# Designing a minibinder for a Flavobacterium AhpC/TSA family protein

The target is an AhpC/TSA family protein from Flavobacterium.

Target sequence: MRYFRFILILVLFSSFSVKAQDLITFKTYDELATYIKQNNSKPLVINFWATWCAPCVKELPYFEKLNQENKNVKVVLVSLDFEKQVESKLIPFLKKKKYTSTPIYLADKDYNTWLPKIDKNWSGSIPATVIFNQDKKIFVEQDFSSFEELNTFVNQSITK

Starting binder sequence: EEELTEEEEEERRKKIVKVFEKMEKKFMEHMEEIKEVEENYDEEEAEEKKEKVYEKYAKKLNPLFKKAEELASNGQFKFPPQVIYNYLKGGQ

Every structure and binding outcome described here is computed rather than measured.

## The surface around target Trp52 and Phe82

The starting design is the current lead. What happens when it receives E9K in its first helix and F65H in its second?

Result: The mutant ranks far lower and is set aside. In the lead, binder Glu9 rests against target Asn121 and binder Phe65 against target Trp52, whereas the mutant has no reliably predicted placement. A smaller, more polar ring may suit tryptophan poorly, but the charge reversal at position 9 could also contribute.

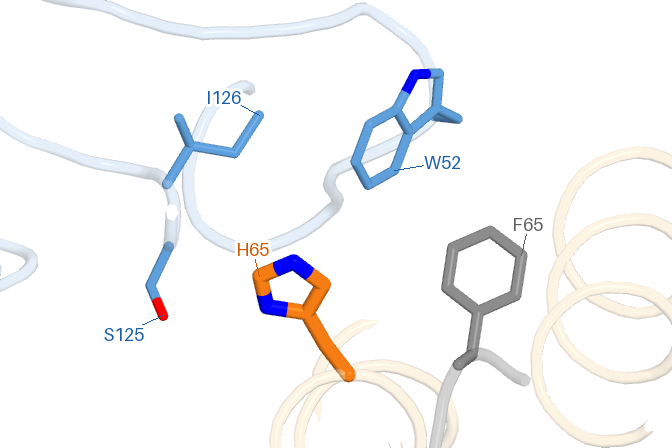
F65H near target Trp52, Ser125 and Ile126, with the old side chain in gray, the new one in orange and target residues in blue. The close-ups each come from a single predicted structure, whose polar contacts are dashed; the description keeps to bonds found in a majority of the models.

How does the binder fare with E24A, in its first helix?

Result: There is a large predicted loss. Binder Glu24 lies against target Phe82 and forms a salt bridge with target Lys109. Alanine has neither the charge nor the reach for that role, which may be why no dependable complex emerges. Glu24 stays.

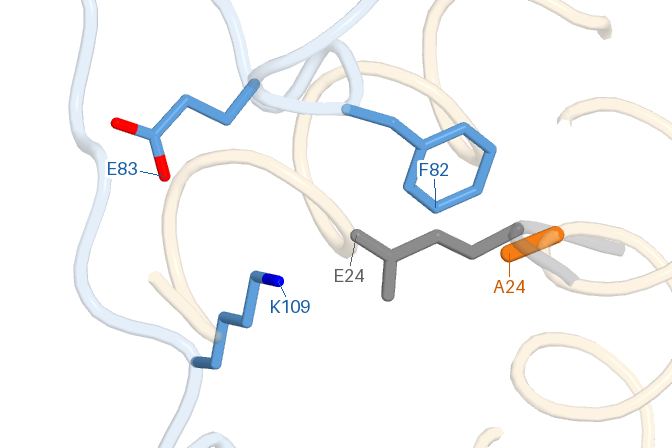
E24A overlaid on the earlier design's pose, with target Phe82, Glu83 and Lys109.

What does M31D, farther along the same helix, do?

Result: The ranking is essentially unchanged, and the current lead stays. Binder Met31 touches target Lys84, while Asp31 makes no consistent contact despite carrying a charge opposite to the lysine's. The methionine contact therefore seems to contribute little.

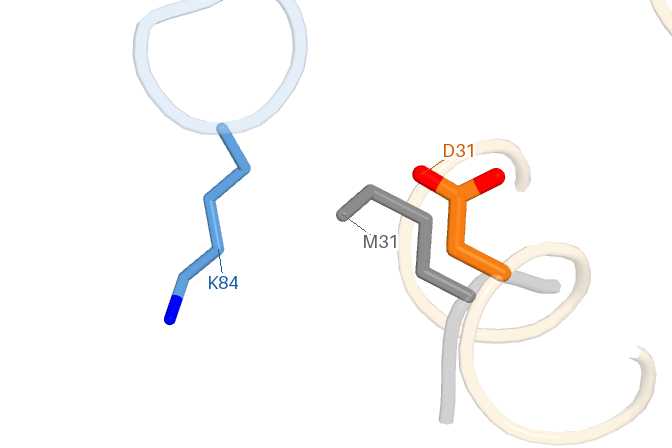
M31D beside target Lys84.

Where does a mutant combining K14Y and F65D rank?

Result: It ranks far lower, so neither substitution is kept. Binder Lys14, in the first helix, only grazes target Asn112, while binder Phe65 meets target Trp52. The mutant cannot be placed with confidence. Putting a charged carboxylate where a nonpolar ring sat is a plausible cause, though this pair does not separate it from the new tyrosine.

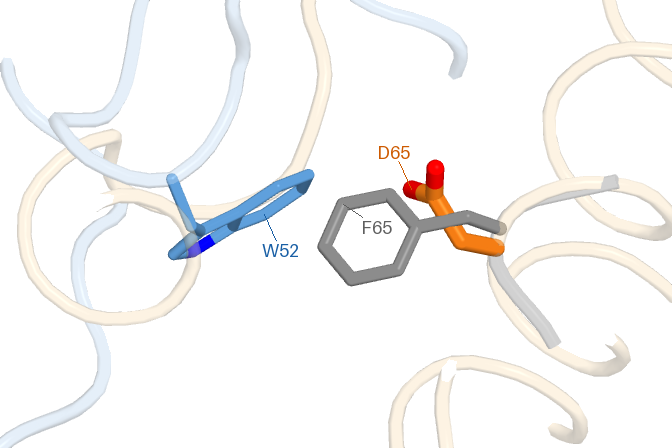
F65D overlaid on the earlier design's pose, with target Trp52.

What follows from F65S alone?

Result: The modelled interaction gets much weaker, and Phe65 stays. With no other substitution present, this shows that binder position 65 matters in its own right. The mutant's binding geometry is uncertain, but small, polar serine probably cannot replace the broad surface that phenylalanine offers target Trp52.

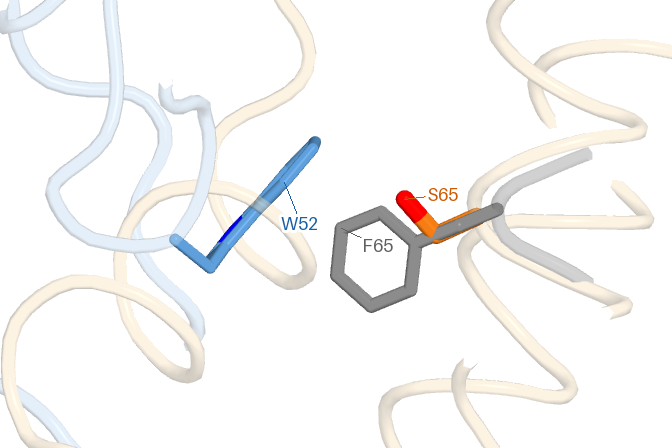
F65S overlaid on the earlier design's pose, with target Trp52.

How does K14Q fare together with Y87T, in the binder's third helix?

Result: The pair brings a large predicted loss and is dropped. Binder Tyr87 hydrogen-bonds to target Thr51 and Gln85, nestles against Thr51, Trp52 and Lys89, and bonds to Lys89 through its backbone. No trustworthy arrangement is found for the mutant. Threonine keeps a hydroxyl but lacks the ring that carries it outward, making Y87T a likelier cause than replacing the peripheral Lys14, although neither is tested alone.

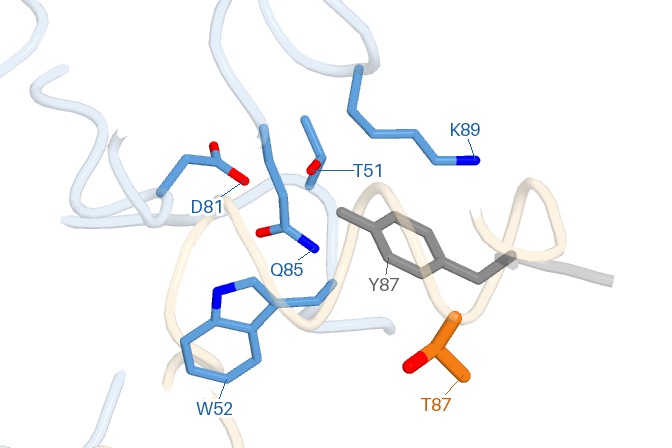
Y87T overlaid on the earlier design's pose, with target Thr51, Trp52, Asp81, Gln85 and Lys89.

What is the effect of E24Q combined with the loop substitution S73Q?

Result: This mutant ranks far lower, leaving the current lead in place. Its position on the target is unresolved. Glutamine is about the size of binder Glu24 but cannot form a salt bridge with target Lys109, so the outcome fits a need for negative charge. However, binder Ser73 skims target Ser123, Ser125 and Glu141, and a larger residue there could also interfere.

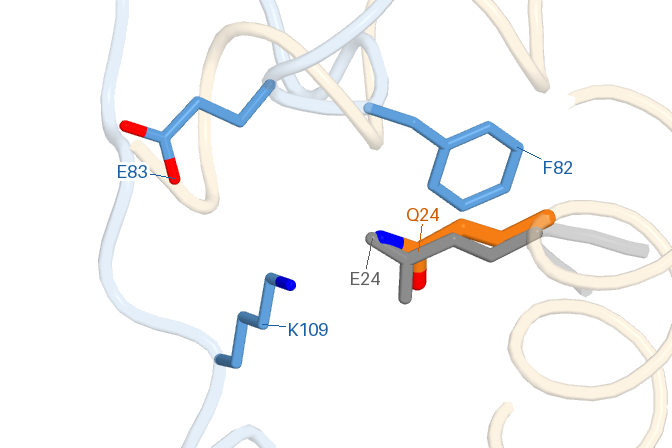
E24Q overlaid on the earlier design's pose, with target Phe82, Glu83 and Lys109.

## Along the binder's first helix

What happens when E9R accompanies M31D?

Result: There is a predicted gain, and the mutant becomes the current lead with both substitutions. Binder Arg9 still lies against target Asn121, as glutamate did, and adds a hydrogen bond to it. Binder Asp31 hardly reaches target Lys84. Since M31D alone makes little difference, the gain probably comes from arginine, whose long side chain ends in good hydrogen-bond donors.

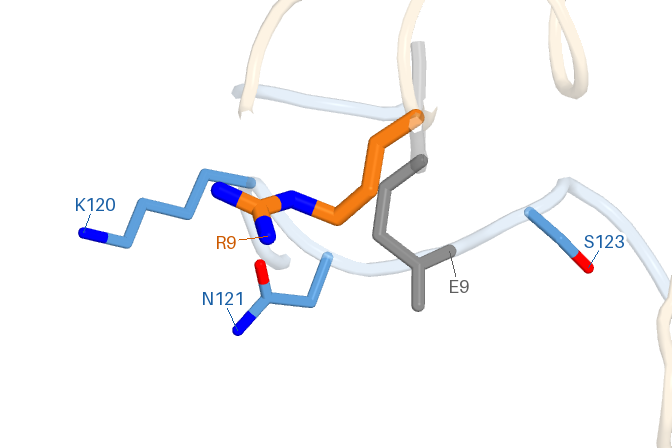
E9R beside target Lys120, Asn121 and Ser123.

How does this lead respond to E24I?

Result: The modelled interaction becomes much weaker, so Glu24 is retained. Isoleucine could in principle offer a nonpolar surface to target Phe82, but it cannot pair with target Lys109, and no convincing complex is predicted. Alanine, glutamine and isoleucine all remove the negative charge, which points to the salt bridge as the important feature.

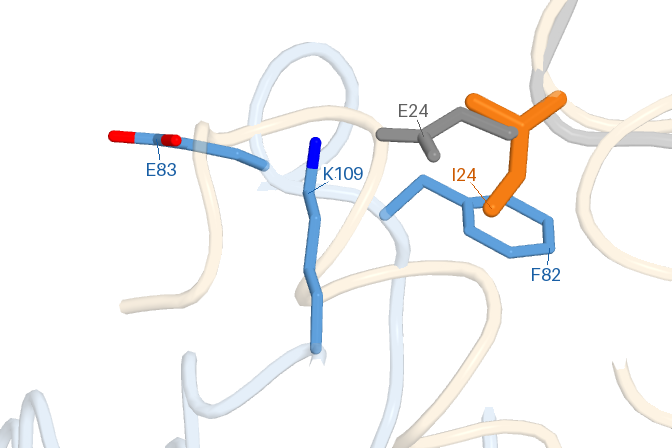
E24I overlaid on the earlier design's pose, with target Phe82, Glu83 and Lys109.

What does exchanging one positive side chain for another, R13K, do?

Result: It causes a large predicted loss and is not kept. Binder Arg13 lies across target Leu115 and Pro116 and hydrogen-bonds to the backbone of target Trp122. Lysine retains only the Leu115 contact. Charge alone appears insufficient here, and arginine's flat, hydrogen-bonding tip probably supplies what lysine lacks.

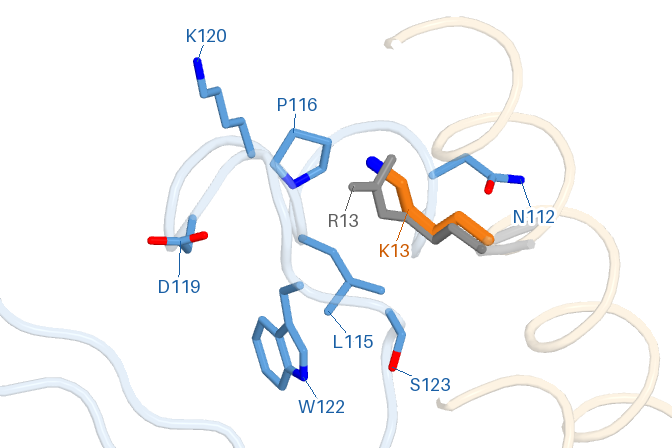
R13K among target residues including Leu115, Pro116, Trp122 and Ser123.

Where does the combination of R9K and F65Y rank?

Result: It ranks about level with the current lead, which keeps Arg9 and Phe65. Binder Lys9 preserves the hydrogen bond to target Asn121 but loses the close packing. Binder Tyr65 stays against target Trp52 and adds a hydrogen bond to its backbone. Both seem tolerated, consistent with position 65 favoring a six-membered aromatic ring, although opposing effects could be cancelling.

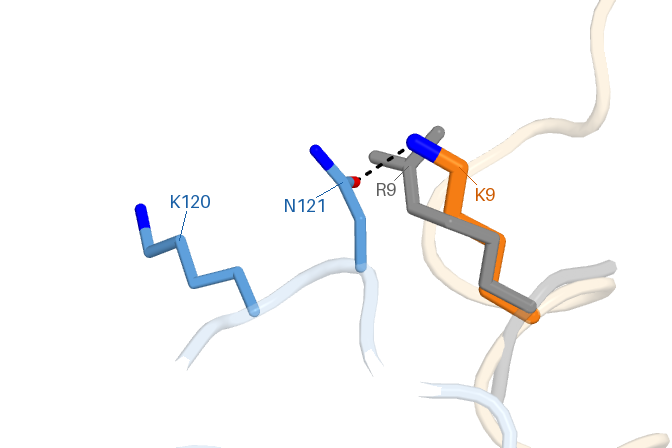
R9K beside target Lys120 and Asn121.

What comes of pairing R9E with K14L?

Result: The mutant ranks far lower and is discarded. Back as glutamate, binder residue 9 loses its hydrogen bond and only brushes target Lys120 and Asn121. New contacts from binder Leu14 to target Asn112 and binder Arg12 to target Ser123 do not compensate. Losing arginine probably contributes, but the drop exceeds the earlier gain with E9R, and the contacts do not fully explain its size.

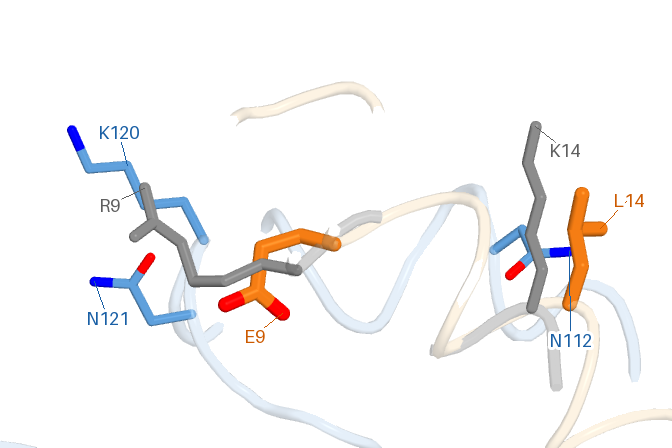
R9E and K14L with target Asn112, Lys120 and Asn121.

## The patches at target Gln85, Ala54 and Leu115

How does M28N, in the binder's first helix, affect the design?

Result: The modelled interaction gets stronger, and this mutant becomes the current lead. Binder Asn28 keeps methionine's contact with target Lys84 and adds a hydrogen bond to target Gln85. Binder Asp31 now bonds to Gln85 too, while binder Tyr87 gives up its own bond to that residue. A short amide seems to suit this polar patch better than methionine does.

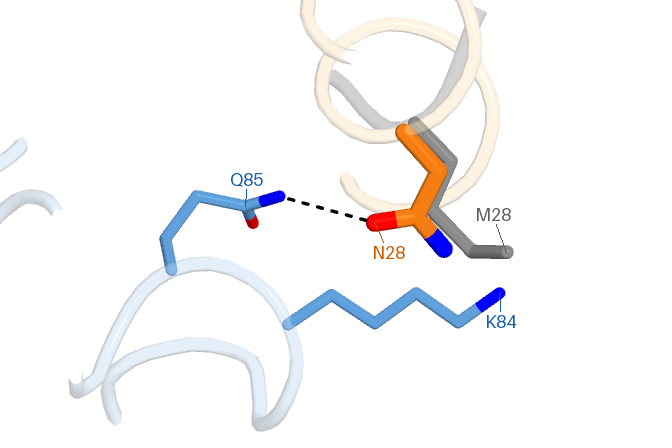
M28N beside target Lys84 and Gln85.

What happens with A68L in the binder's second helix and F79Q in its following loop?

Result: The pair ranks higher, and both substitutions enter the current lead. Binder Phe79 rested on target Ala54 and Pro55. Gln79 keeps the Ala54 contact and hydrogen-bonds to the backbone of target Trp52 and Ala54. Binder Leu68 just reaches Trp52, where alanine had no lasting contact. Elsewhere, binder Arg13 gains a hydrogen bond to target Asn112, and binder Gln76 to target Ser125. Satisfying exposed backbone groups may explain the gain, but neither substitution can be credited alone.

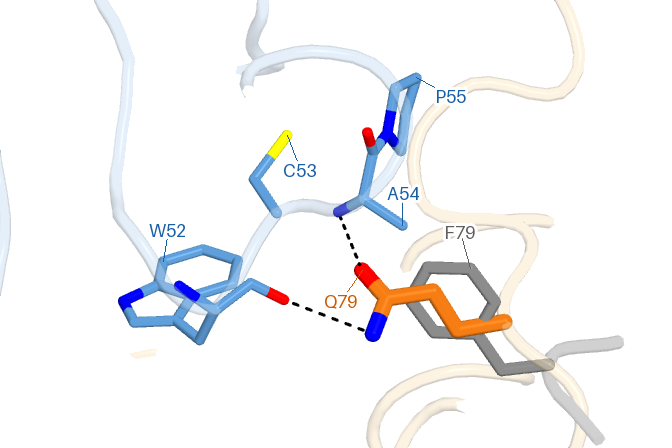
F79Q beside target Trp52, Cys53, Ala54 and Pro55.

How does the current lead fare with R13N?

Result: There is a predicted loss, so Arg13 stays. Binder Asn13 still touches target Ser123 and finds a hydrogen bond to the Trp122 backbone, but it lacks arginine's bond to target Asn112 and its contacts with Leu115 and Pro116. Binder Val17 also loses touch with Asn112. Like lysine, asparagine seems unable to span the whole patch.

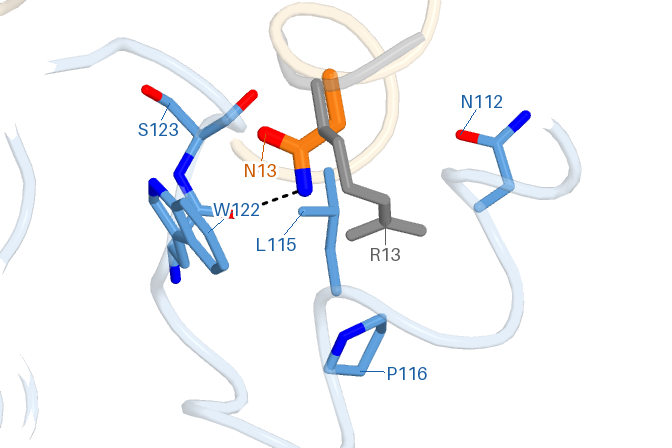
R13N with target Asn112, Leu115, Pro116, Trp122 and Ser123.

What do N28Q and D31P do together?

Result: The modelled interaction gets weaker, and neither is kept. Binder Gln28 still meets target Lys84, Pro31 makes no stable contact, and both positions lose their hydrogen bonds to target Gln85. The backbone bond from binder Leu88 to target Lys89 also goes. Binder Glu24 gains packing against target Lys109, and the backbone of binder Phe27 bonds to Gln85, without making up the difference. Glutamine may be too long and proline may distort the helix, but their effects are not separated.

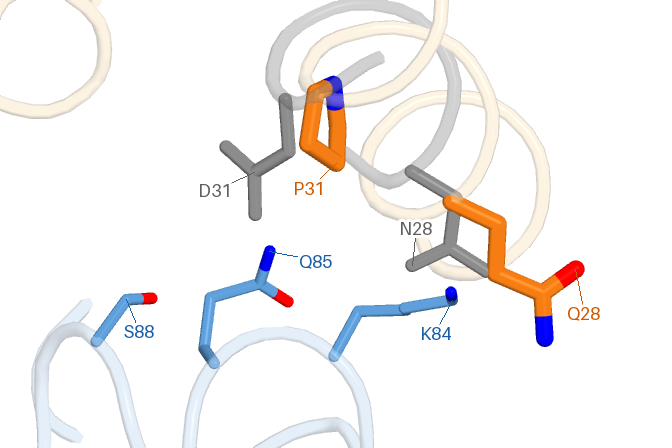
N28Q and D31P with target Lys84, Gln85 and Ser88.

## The whole interface

The best design overall carries E9R, M28N, M31D, A68L and F79Q, and ranks far higher than the start.

Its sequence: EEELTEEEREERRKKIVKVFEKMEKKFNEHDEEIKEVEENYDEEEAEEKKEKVYEKYAKKLNPLFKKLEELASNGQFKQPPQVIYNYLKGGQ

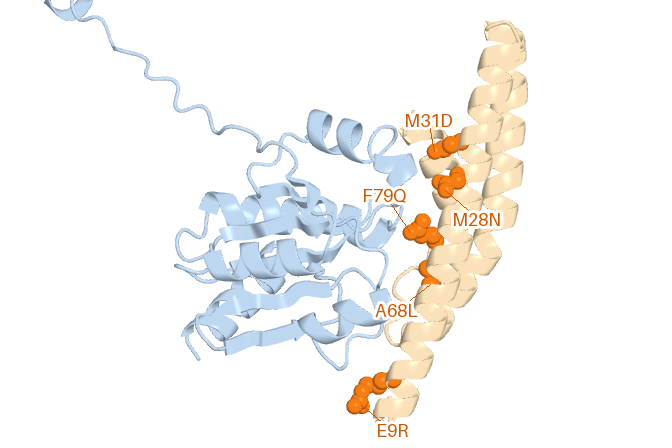
The final complex, with the target in pale blue, the binder in pale orange and side chains that differ from the start as orange spheres.

The predictions favor a binder that surrounds target Trp52 and Phe82 with aromatic and other nonpolar side chains. Binder Phe20, Met23 and Phe27 touch both, and Phe77 touches Trp52, though none of these is varied. Binder position 65 favors phenylalanine, with tyrosine apparently tolerated. Tyr87 seems worth keeping for its fit against target Thr51, Trp52 and Lys89.

Around that core, the models favor specific polar partners. Binder Glu24 pairs with target Lys109, and binder Arg13 spans target Asn112, Leu115 and Pro116. A long hydrogen-bond donor at binder position 9, arginine or perhaps lysine, reaches target Asn121, while binder Asn28 and Asp31 engage target Gln85. Binder Gln79, tested only alongside Leu68, bonds to the target backbone at Trp52 and Ala54.

The predictions argue against removing the charge at binder position 24, shortening Arg13, or placing small polar residues at position 65. On the less certain evidence of paired substitutions, they also disfavor threonine at 87, glutamate at 9, and glutamine at 28 combined with proline at 31.